# Designing a nanobody against a Chitinophagaceae response regulator

The target is a response regulator from Chitinophagaceae, possibly just one domain of it, and the binder is a nanobody. Every structure and binding effect described here comes from computation, not measurement.

Target sequence: MYKLLPLAFNIINAIKMKILIIDDEEDYCMLIKDFYSSRNCETQMAHTLKDGLPLLEIFSPEILFLDNNLPDGSGWTFVDTILNKNPGLRIHLVSAYKPETKNISSLDKVKVWEKPISLKNLAEIIQV

Starting nanobody: EVQLVESGGGLVQAGGSLRLFCAASGFTLSDYLAAWLRQAPGKRREWVALINSSGRIYYADSVKDRFTISRDNAKNTVSLQMNSLKPEDTAIYFCARFQGLFKALWGQGTQVTVSS

The site centres on the target's helical stretch from K50 to F59, along with strand residues E42, Q44, M45 and A46 and helical residues F78, T81, I82 and K85. Numbering runs sequentially along each chain, with no antibody scheme applied. Each round changes the running best, initially the starting nanobody, and is compared with it.

1. What does L101N do in CDR3? It ranks far worse. The leucine rests against target L56, T81 and I82, whereas the asparagine variant cannot be placed reliably. A polar amide probably suits this largely hydrophobic patch poorly.

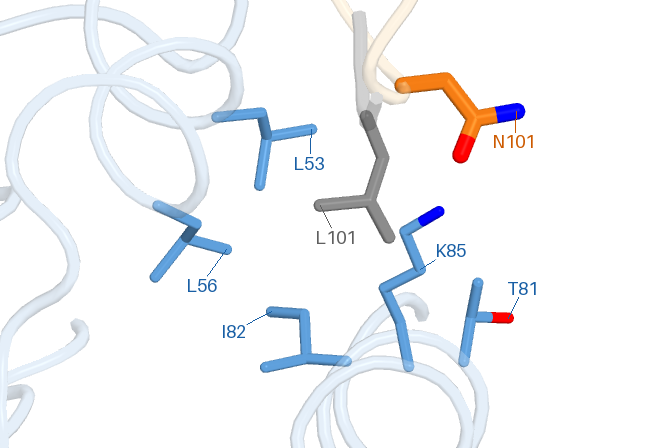
Close-up of L101N near target L53, L56, T81, I82 and K85, with the old side chain gray, the new one orange and target residues blue. The close-ups each come from a single predicted structure, whose polar contacts are dashed; a bond that most other predictions lack is treated as absent in the text.

2. And F102M, one position along? Predicted binding is about the same, so the starting design stays. Phenylalanine lies against target E57 and K85, while methionine finds no lasting partner. Binder L33 also leaves target P54, and binder F98 leaves E57. The contacts do not explain why these losses cost so little.

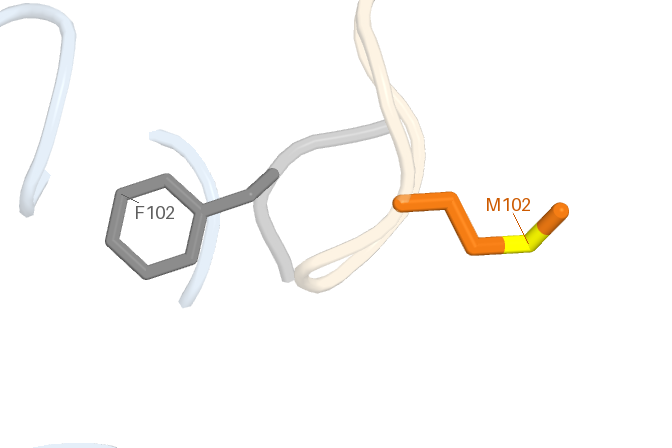
F102M, with the old binder laid onto the new pose and no target residue near enough to draw.

3. How do F102W/A104S fare in CDR3? Predicted binding is far stronger, and both changes enter the running best. Tryptophan keeps target E57 and K85 and adds L56 and N86. Serine hydrogen-bonds to E57, which alanine only grazed. Binder L50 and Y58 give up some packing. The broader ring and the new hydroxyl could each help, but their shares are unknown.

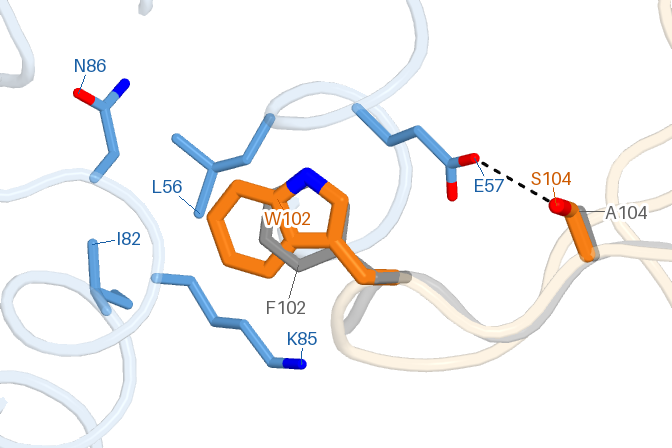
F102W/A104S with target L56, E57, I82, K85 and N86.

4. What comes of N52S/G100E, in CDR2 and CDR3? The pair ranks worse. Serine preserves asparagine's hydrogen bond to target D51, and glutamate, like glycine, only brushes target L53 and P54. Binder L50 and Y58 gain packing, but binder S104 loses its bond to target E57. Added negative charge may be unwelcome beside this acidic helix.

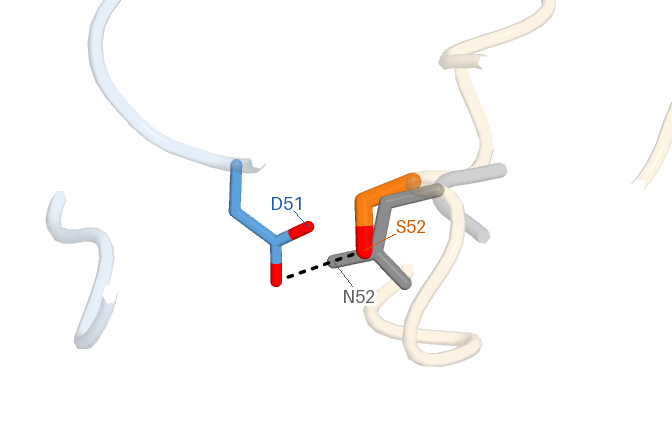
N52S with target D51.

5. What about Q99D in CDR3? Predicted affinity is lower. Glutamine skims target P54, aspartate holds on to nothing, and the bond from binder S104 to target E57 disappears again. The change may unsettle the loop, since little direct contact is at stake.

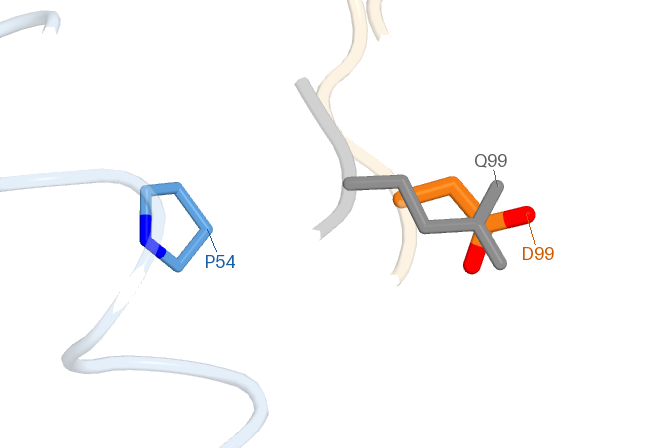
Q99D with target P54.

6. How does the design take S53N/L101F, in CDR2 and CDR3? It ranks far worse. Asparagine stays marginal, near target K50. Phenylalanine keeps leucine's current partners, target L53, F78 and T81, but misses I82. Binder L33 loses target P54, and binder Y58 loses its bond to the target M45 backbone. A rigid ring may fit this patch badly, though the two changes are not separated.

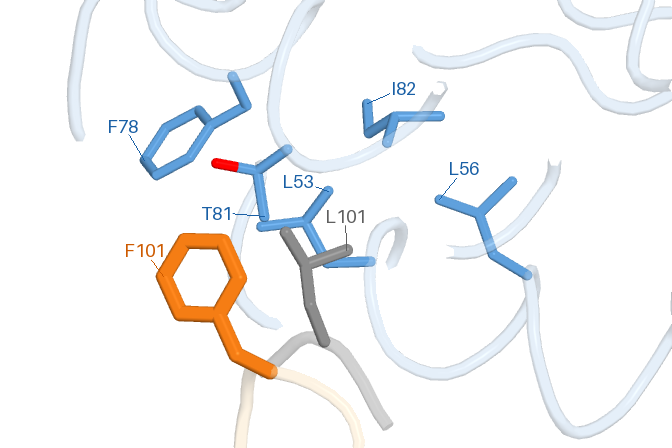
L101F with target L53, L56, F78, T81 and I82.

7. What happens with L33W in CDR1? It is predicted to impair binding severely. Leucine sits against target P54 and I58, and with tryptophan no dependable complex emerges. The likely reason is too much bulk against the helix.

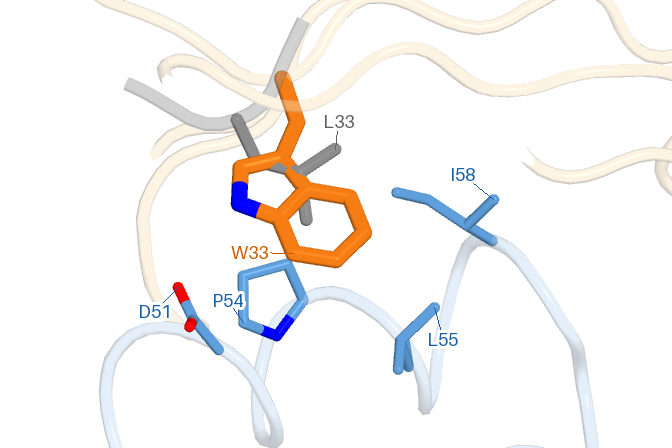
L33W with target D51, P54, L55 and I58.

8. Where do the CDR2 changes S53N/Y58F leave us? They rank about level, and neither is kept. Asparagine, like serine, hardly reaches target K50 and D51. Phenylalanine lacks the hydroxyl of tyrosine and loses the bond to the target M45 backbone, while binder W102 picks up target I82. That bond seems dispensable, and the tolerance of S53N here points toward L101F as the trouble in round 6.

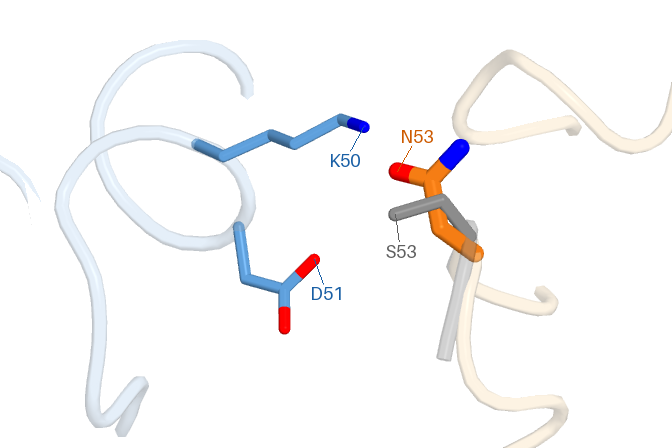
S53N with target K50 and D51.

9. What follows from D31L/G100H, in CDR1 and CDR3? The design ranks far worse. The aspartate only skirted target K50, and the glycine L53 and P54, yet the variant has no trustworthy placement. Histidine may crowd a spot where glycine needs no room, but D31L could also contribute.

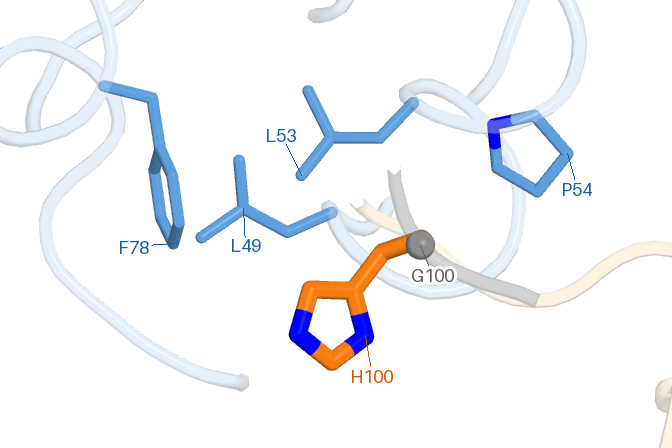
G100H with target L49, L53, P54 and F78.

10. What is the effect of R56P in CDR2? Predicted binding is weaker. Neither residue keeps a steady hold on the target in this comparison, but binder N52 loses its hydrogen bond to target D51. Proline restricts the backbone, so it may distort the loop.

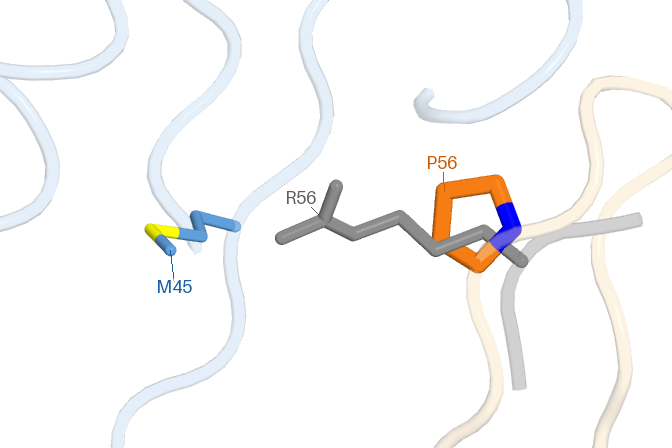
R56P with target M45.

11. How do L50F/S104T compare, in CDR2 and CDR3? Predicted affinity is much lower. Phenylalanine presses against target L55 and I58, which leucine only brushed, and threonine keeps the bond to target E57. However, binder L33 loses target P54, and binder W102 loses target L56. Extra bulk in one place may displace contacts elsewhere.

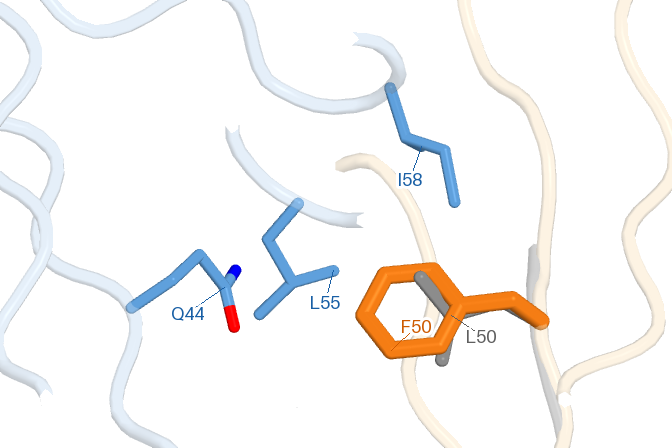
L50F with target Q44, L55 and I58.

12. What do D31G/S53R bring to CDR1 and CDR2? They are predicted to impair binding. Glycine gives up aspartate's faint contact with target K50. Arginine, like serine, stays at the edge of K50 and D51, forming no salt bridge. Binder W102 gains target I82 and binder Y58 loses its backbone partner, but that same exchange appeared harmless in round 8, so the cause is unclear.

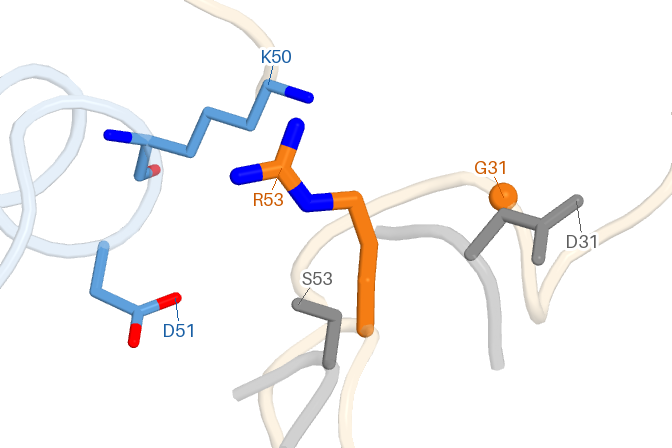
D31G/S53R with target K50 and D51.

13. And the CDR3 neighbours F98Y/Q99F? They rank far worse. Binder F98 leaned on target E57 and I58, with Q99 just reaching target P54, and the variant yields no credible complex. Either a buried hydroxyl or an additional ring could disturb the fit.

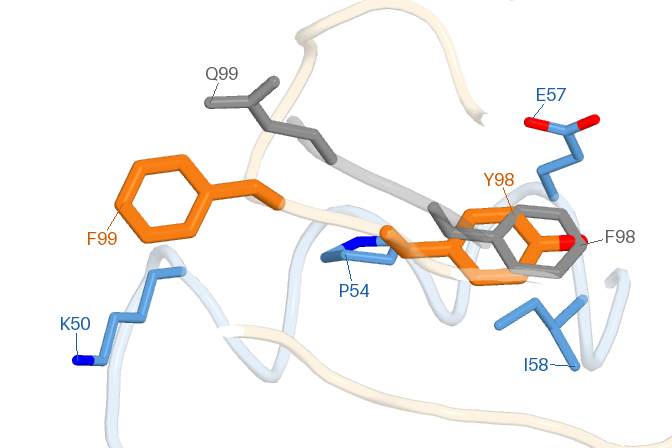
F98Y/Q99F with target K50, P54, E57 and I58.

14. What becomes of Y58R/L101Q, in CDR2 and CDR3? Predicted binding is far weaker. The nanobody adopts a different pose. Arginine trades the target M45 backbone for that of A14 and a salt bridge with E62. Glutamine leaves target L53, F78, T81 and I82 to hover near L4, F9 and I12. As in round 1, a polar residue at 101 may remove an anchor.

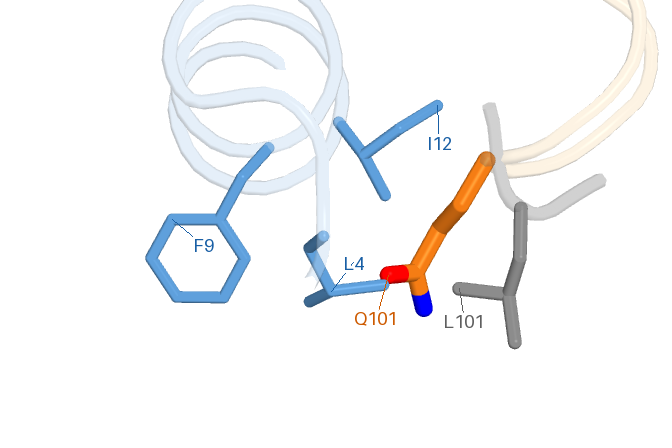
L101Q with target L4, F9 and I12, the old binder laid onto the new pose.

15. How do Y58F/Q99R turn out, in CDR2 and CDR3? Predicted affinity is much lower. Phenylalanine again forfeits the bond to target M45, and arginine loses glutamine's light touch on target P54. Since Y58F was tolerated in round 8, suspicion falls on Q99R. Aspartate also fared poorly at 99, so the sign of the charge is unlikely to be the whole story.

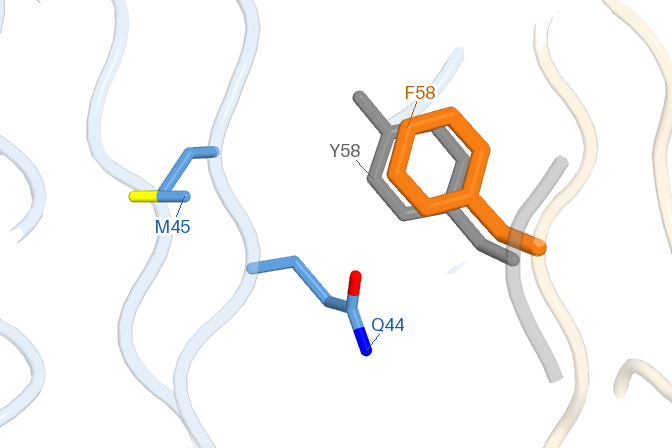
Y58F with target Q44 and M45.

16. What do S53T/Y58S do in CDR2? Predicted binding is stronger, and the pair joins the running best. Where serine was peripheral, threonine nestles against target K50 and D51, hydrogen-bonding to D51 through both backbone and side chain. At 58, serine swaps tyrosine's bond to the target M45 backbone for one to Q44. Small hydroxyl side chains seem to suit this polar edge, though neither change is tested alone.

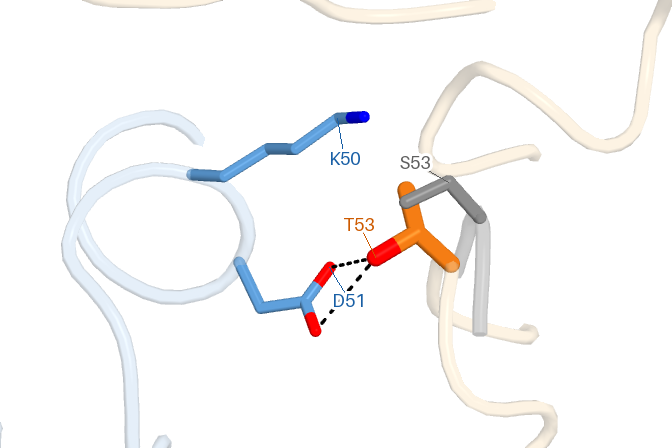
S53T with target K50 and D51.

17. What about N52Q in the same loop? It ranks better and becomes the running best. Asparagine rested only on target D51. Glutamine, one carbon longer, also reaches A46 and hydrogen-bonds to the M45 backbone. Binder S54 gains a backbone bond to target D51, and binder L50 meets target L55. These gains apparently outweigh the lost contacts of binder W47, W102 and S104 with target Q44, L56 and E57, respectively.

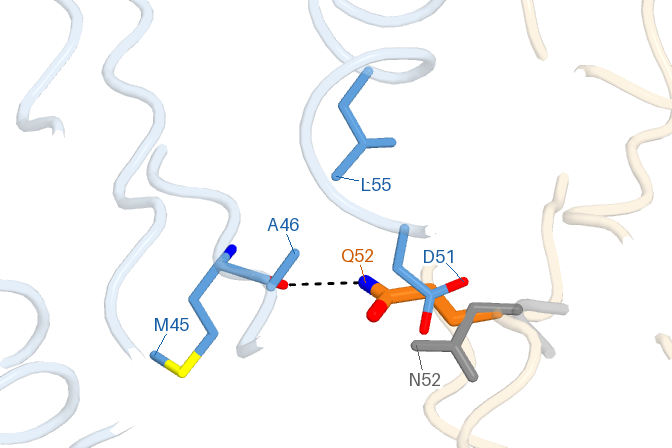
N52Q with target M45, A46, D51 and L55.

18. Where do D31F/T53S land, in CDR1 and CDR2? Predicted affinity is essentially unchanged, so the running best stands. Position 31 bonds to target K50 through its backbone, which phenylalanine can do as well as aspartate. Serine retains the hydrogen bonds to target D51 but loses threonine's close packing, suggesting that the bonds matter more than the methyl group.

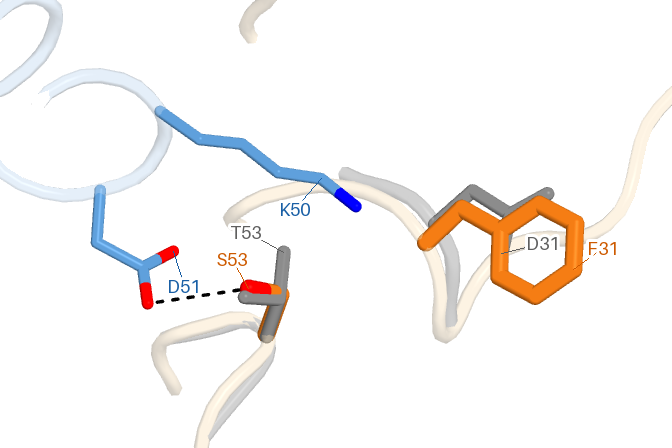
D31F/T53S with target K50 and D51.

The best design overall comes from round 17 and carries N52Q/S53T/Y58S/F102W/A104S. It ranks far better than the start, and its interface is predicted with confidence.

Final nanobody: EVQLVESGGGLVQAGGSLRLFCAASGFTLSDYLAAWLRQAPGKRREWVALIQTSGRISYADSVKDRFTISRDNAKNTVSLQMNSLKPEDTAIYFCARFQGLWKSLWGQGTQVTVSS

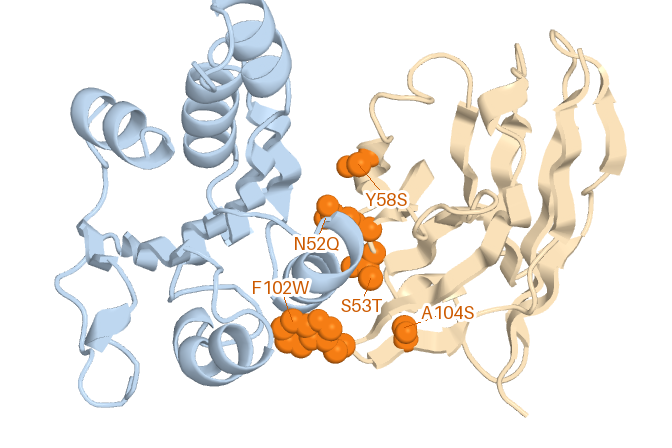
The whole final complex, with the target pale blue, the binder pale orange and side chains that differ from the start shown as orange spheres.

So what does this target want? The predictions favor a closely fitted hydrophobic centre. Binder L101 sits among target L53, L56, T81 and I82, while binder L33, W47, L50 and F98 cover the helix face formed by target P54, L55, I58 and F59. Tryptophan at binder 102, against target E57 and K85, is favored together with serine at 104, although that serine's hydrogen bond does not persist.

Along the polar edge, the predictions favor hydrogen bonding from CDR2: glutamine at 52 reaching the target M45 backbone, threonine or serine at 53 engaging target D51, and serine at 58 meeting target Q44. Binder R56 and D61 form modelled salt bridges with target E26 and K16, and binder 31 contributes through its backbone.

The predictions disfavor polar residues at binder 101, tryptophan at 33, proline at 56 and aspartate at 99. On the weaker evidence of paired changes, they also argue against rings at 50 and 101, tyrosine at 98, and replacing Q99 or G100 with anything bulky or charged.